User: How can a helical binder grip a surface where oily side chains lie among charged and polar ones? The target is a tetratricopeptide repeat protein from Schlegelella aquatica.

Target sequence: MPPASLLPTVRWSAAVLVLALCGGALPARADESAQVQALLRQGQTAEALLRVERALAQQPTDHRLRFLKGVVLAEQGKSSEAIALFSQLVQERPELPEPYNNLGVVLAQSGQLDKARAAFEMAVRLKPDYATAHENLGDVHAKLAAQSYGRAADLSPGQPGVTAKLEAARKLASGRVTALPPSGAR

Starting sequence of the 70-residue minibinder: MPLTREEELEARLRALDARIDRLQRRSMRHRAAGGGGQDALDADLDIEQAFEARVEMRETEEELRRLRAR

Expert: It has to cover the oily patches while giving nearby polar groups suitable partners. All structures and binding effects here are computed, not measured.

User: On the binder's second helix, Ala50 grazes the target's Glu98 and Val55 rests on its Arg64. Do A50H and V55K strengthen binding?

Expert: No, predicted binding gets much weaker, with no reliable pose. Both larger side chains may crowd the interface, though neither edit is isolated.

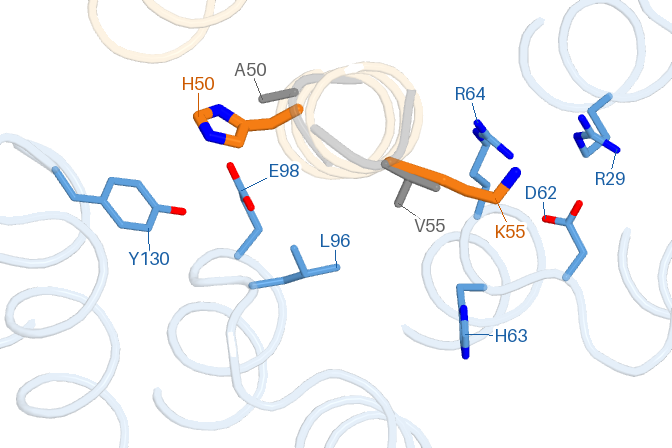
A50H and V55K overlaid on the parent pose near target Arg64 and Glu98, with old side chains gray, new ones orange and target residues blue. In every panel, a dashed line is a polar contact in that particular model; the discussion ignores those that don't recur across predictions.

User: Ser27, on the first helix, skims the target's Thr132. Phe51, on the second, nestles among its His63, Arg64, Phe67, Leu96, Glu98 and Pro99. Determine whether binding rises after S27Q and F51T.

Expert: No, it falls sharply in the prediction, and placement becomes uncertain. Threonine is probably too small to replace the ring in that pocket.

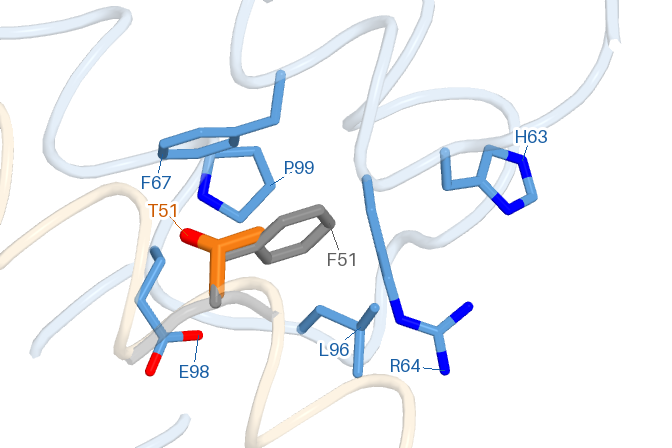
F51T overlaid on the parent pose among target His63, Phe67 and Leu96.

User: First-helix Gln24 lies against the target's Tyr130. Is Q24F with A50K, beside its Glu98, an upgrade or a downgrade?

Expert: A large predicted downgrade, without a dependable pose. Lysine could pair with Glu98 in principle, but position 50 may lack room.

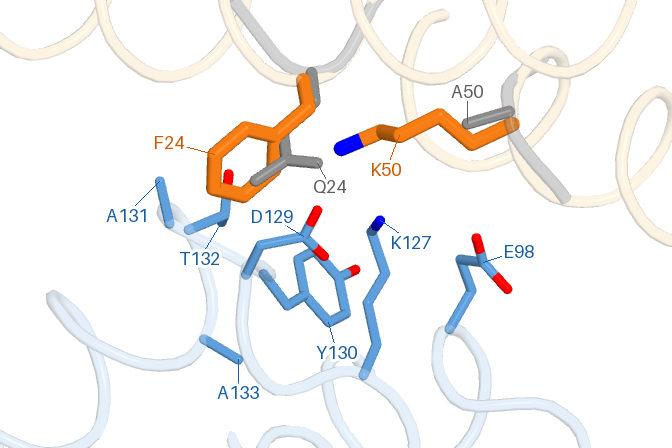
Q24F and A50K overlaid on the parent pose near target Glu98 and Tyr130.

User: Second-helix Glu52 hydrogen-bonds to the target's Ser33 and, like Val55, touches its Arg64. Are E52H and V55E likely to strengthen binding?

Expert: No, they probably weaken it greatly, and no clear pose emerges. Both charges at 55 have now fared badly, hinting that compact valine suits it, though the partner edits could be responsible.

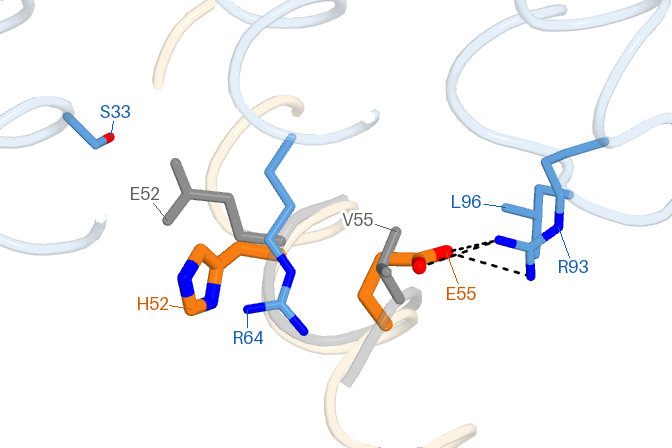
E52H and V55E near target Ser33 and Arg64.

User: Is it true that E52P, at that Ser33 contact, and E56M, where glutamate brushes the target's Arg64, would leave binding unaffected?

Expert: No, predicted binding drops steeply, with no settled pose. Proline lacks a backbone amide hydrogen and may disrupt the helix.

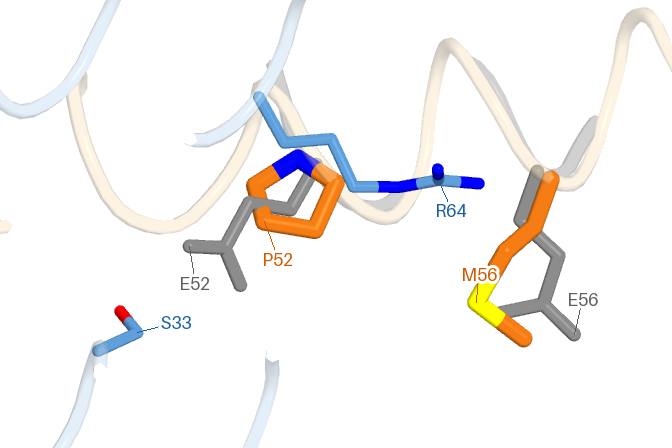
E52P and E56M overlaid on the parent pose near target Ser33 and Arg64.

User: First-helix Ala33 has no lasting contact, and second-helix Asp44 sits near the target's Glu75. Is the A33Q, D44T mutant an improvement over the parent sequence?

Expert: Yes, a predicted improvement, and both edits enter the parent sequence. Thr44 packs against the target's Val71, and binder Gln49 adds packing on its Gln37. Gln33 makes no lasting contact, so the likelier explanation is a repulsion between acids traded for a small nonpolar contact.

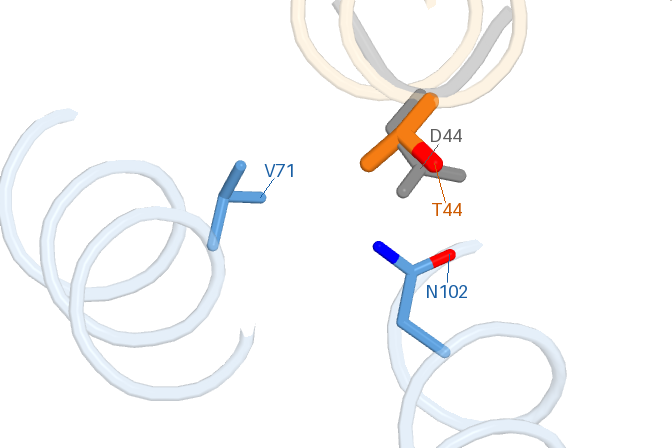
D44T near target Val71 and Asn102.

User: Gln24 touches the target's Tyr130, while first-helix Met28 covers its Ala131, Thr132 and Glu135. Do Q24M and M28F strengthen binding?

Expert: No, computed binding gets far weaker. Met24 reaches the target's Glu98 and Lys127 as well as Tyr130, and Phe28 keeps methionine's partners. The contacts do not explain the loss.

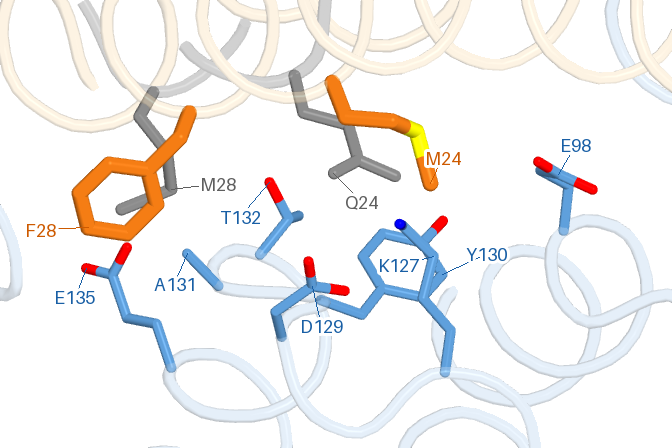
Q24M and M28F near target Lys127, Tyr130 and Glu135.

User: On the second helix, Leu41 meets the target's Leu40, Arg41 and Glu75, and Leu45 its Gln37 and Arg41. Determine whether binding rises after L41V and L45E.

Expert: No, it is predicted to fall heavily, with no trustworthy pose. Shortening one leucine and charging the other probably removes nonpolar cover from that patch.

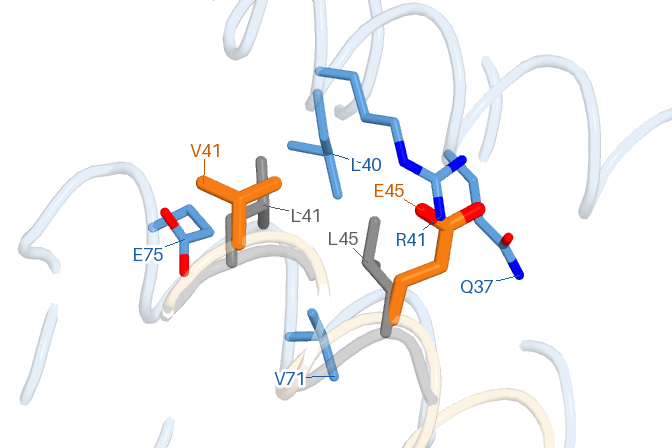
L41V and L45E overlaid on the parent pose near target Gln37, Leu40 and Arg41.

User: Second-helix Arg54 lies along the target's Leu96 and Pro97, near its Lys127, and salt-bridges its Glu98, which Ala50 grazes. Is A50P with R54K an upgrade or a downgrade?

Expert: A severe downgrade in the model, with placement unresolved. Proline may distort the helix, and lysine keeps the charge but lacks arginine's broad, flat tip.

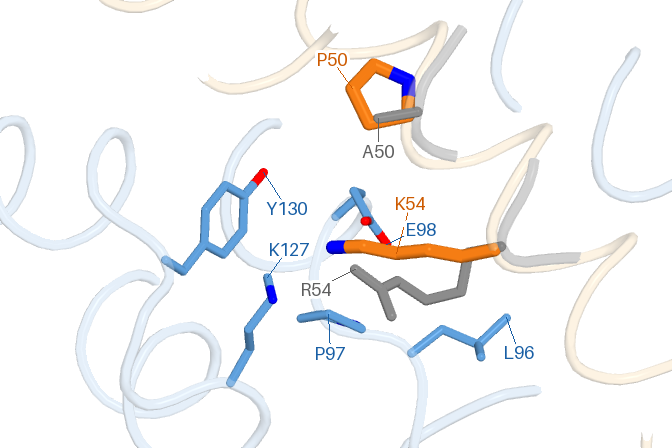
A50P and R54K overlaid on the parent pose near target Leu96 and Glu98.

User: Ser27 skims the target's Thr132, and Met28 spans its Ala131, Thr132 and Glu135. Are S27L and M28Y likely to strengthen binding?

Expert: No, they probably weaken it substantially. Leu27 packs on Thr132, but Tyr28 retains only Ala131. Both rings tried at 28 accompany losses, suggesting that flexible methionine fits better.

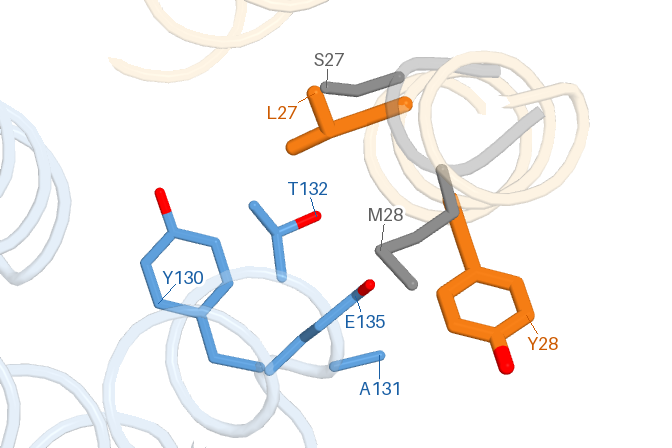
S27L and M28Y near target Ala131, Thr132 and Glu135.

User: Loop residue Gly35 has no stable contact. Second-helix Glu48 hydrogen-bonds to the target's Gln37 and lies on its Phe67, Leu68 and Val71. Is it true that G35P and E48Q would leave binding unaffected?

Expert: No, predicted binding rises, and both join the parent sequence. Pro35 touches the target's Arg176, while Gln48 keeps the old contacts and adds a hydrogen bond to its Ser33. A neutral amide should be easier to bury against oily residues, and proline may stiffen the loop. Either could account for the gain.

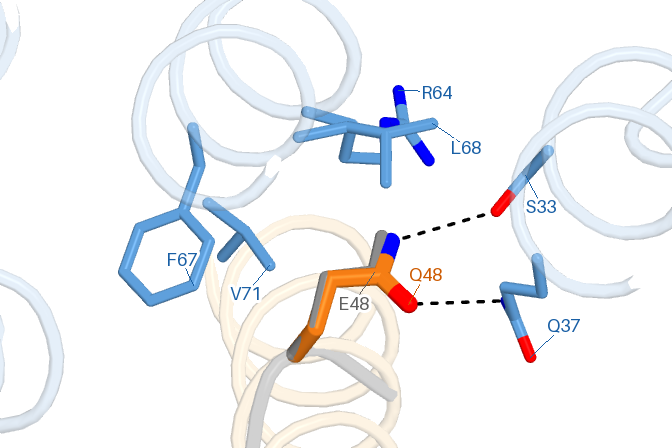
E48Q among target Ser33, Gln37, Phe67, Leu68 and Val71.

User: Glu52 bonds to the target's Ser33, and second-helix Arg58 leans on its Leu96. Is the E52H, R58E mutant an improvement over the parent sequence?

Expert: No, a big predicted step backward. His52 touches the target's Arg64 but loses the Ser33 bond. Glu58 leaves Leu96 and pairs with the target's Arg93, close to its like-charged Glu95. Binder Met28 and Arg31 gain packing on Glu135, and Arg31 bridges to Asp139 while leaving Thr132. The losses apparently outweigh the new salt bridges.

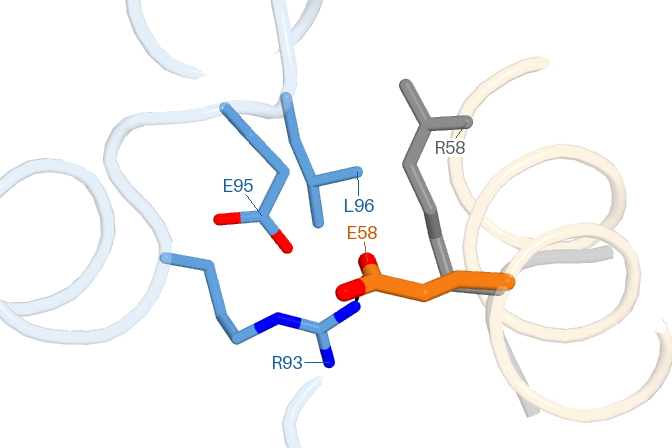
R58E near target Arg93, Glu95 and Leu96.

User: Second-helix Ile47 rests on the target's Glu98, and Glu52 meets its Ser33 and Arg64. Do I47T and E52L strengthen binding?

Expert: No, modelled binding gets much weaker. Thr47 still touches Glu98 and Leu52 still touches Arg64, while binder Met28 gains Glu135 and Arg31 gains Asp139. The Ser33 bond is again missing, a plausible cause along with the lost negative charge beside Arg64.

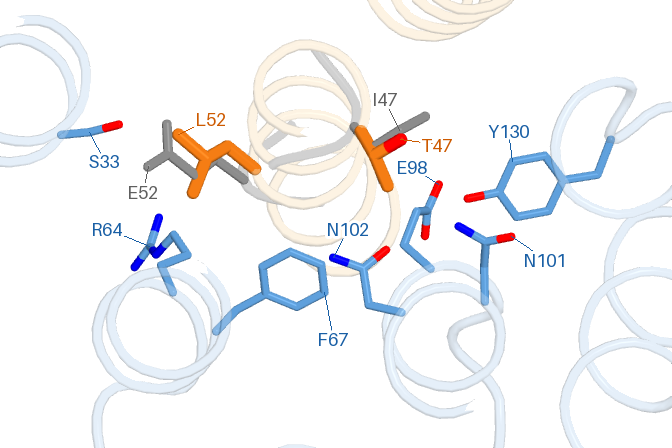
I47T and E52L near target Ser33, Arg64 and Glu98.

User: Phe51 fills the pocket by the target's Phe67, and Arg54 pairs with its Glu98. Determine whether binding rises after F51L and R54E.

Expert: No, the prediction has it falling far, without a credible pose. Leucine may underfill the pocket, and glutamate would likely repel Glu98.

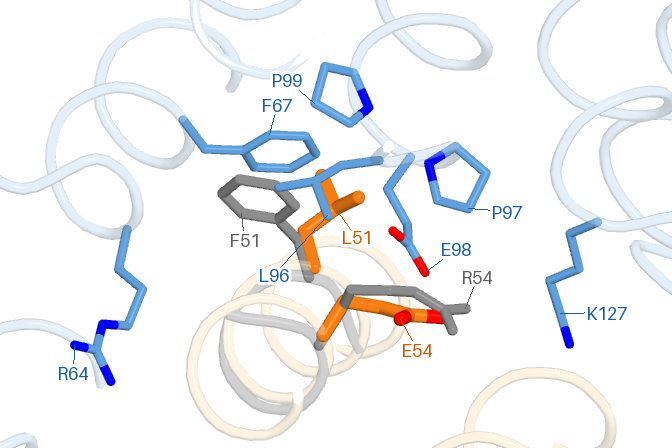
F51L and R54E overlaid on the parent pose near target Phe67, Leu96 and Glu98.

User: With Gln24 on the target's Tyr130 and Phe51 in that pocket, is Q24H with F51Y an upgrade or a downgrade?

Expert: Neither; a predicted sideways move, so the parent sequence stays. His24 hydrogen-bonds to the target's Glu98 and touches its Lys127 and Tyr130. Tyr51 bonds to His63 and keeps the pocket contacts except Arg64, while binder Arg58 gains a salt bridge to Glu95. Keeping a ring probably preserves the fit, and the new polar bonds may only repay the cost of shedding water.

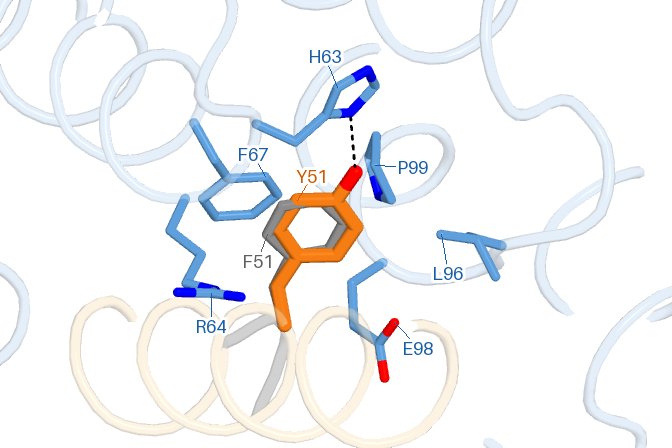
F51Y among target His63, Arg64, Phe67 and Leu96.

User: Ile47 packs against the target's Glu98, and Ala50 just reaches it. Are I47W and A50P likely to strengthen binding?

Expert: No, they probably weaken it severely, leaving no convincing pose. Tryptophan may be too bulky, and proline may again disturb the helix.

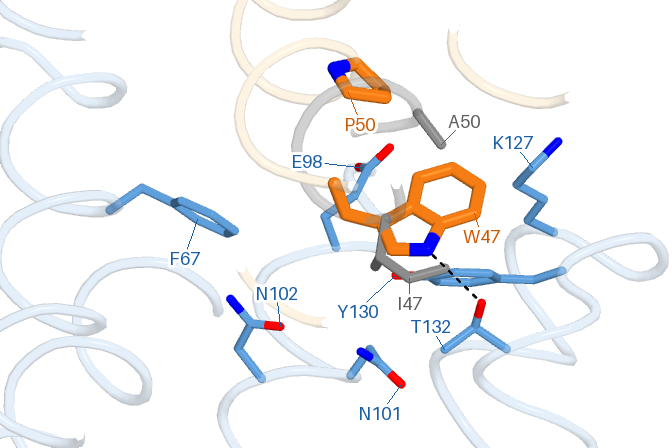
I47W and A50P overlaid on the parent pose near target Phe67, Glu98 and Tyr130.

User: Which design comes out best, and what does this target want?

Expert: The best carries A33Q, G35P, D44T and E48Q. It is predicted to bind far better than the start, with a confidently modelled interface.

Final sequence: MPLTREEELEARLRALDARIDRLQRRSMRHRAQGPGGQDALDATLDIQQAFEARVEMRETEEELRRLRAR

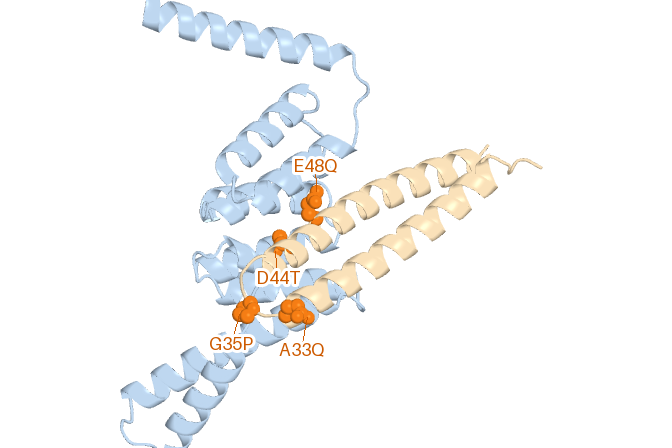
The final complex, with the target pale blue, the binder pale orange and side chains changed from the start as orange spheres.

Edits came in pairs, so single-position preferences are inferences. The predictions favor a second helix centered on an aromatic ring at 51, with Arg54 pairing with the target's Glu98 and Glu52 bonding to its Ser33. They favor neutral Thr44 and Gln48 over acids near the target's Val71, leucines at 41 and 45 by its Arg41, and Ile47, Val55 and Arg58 as further packing. On the first helix, they favor polar 24, flexible Met28 and Arg31 pairing with the target's Glu135, followed by Pro35 in the loop.

They argue against proline within the second helix, replacing small Ala50, charge at 55, rings at 28, and giving up existing packing merely to add a salt bridge.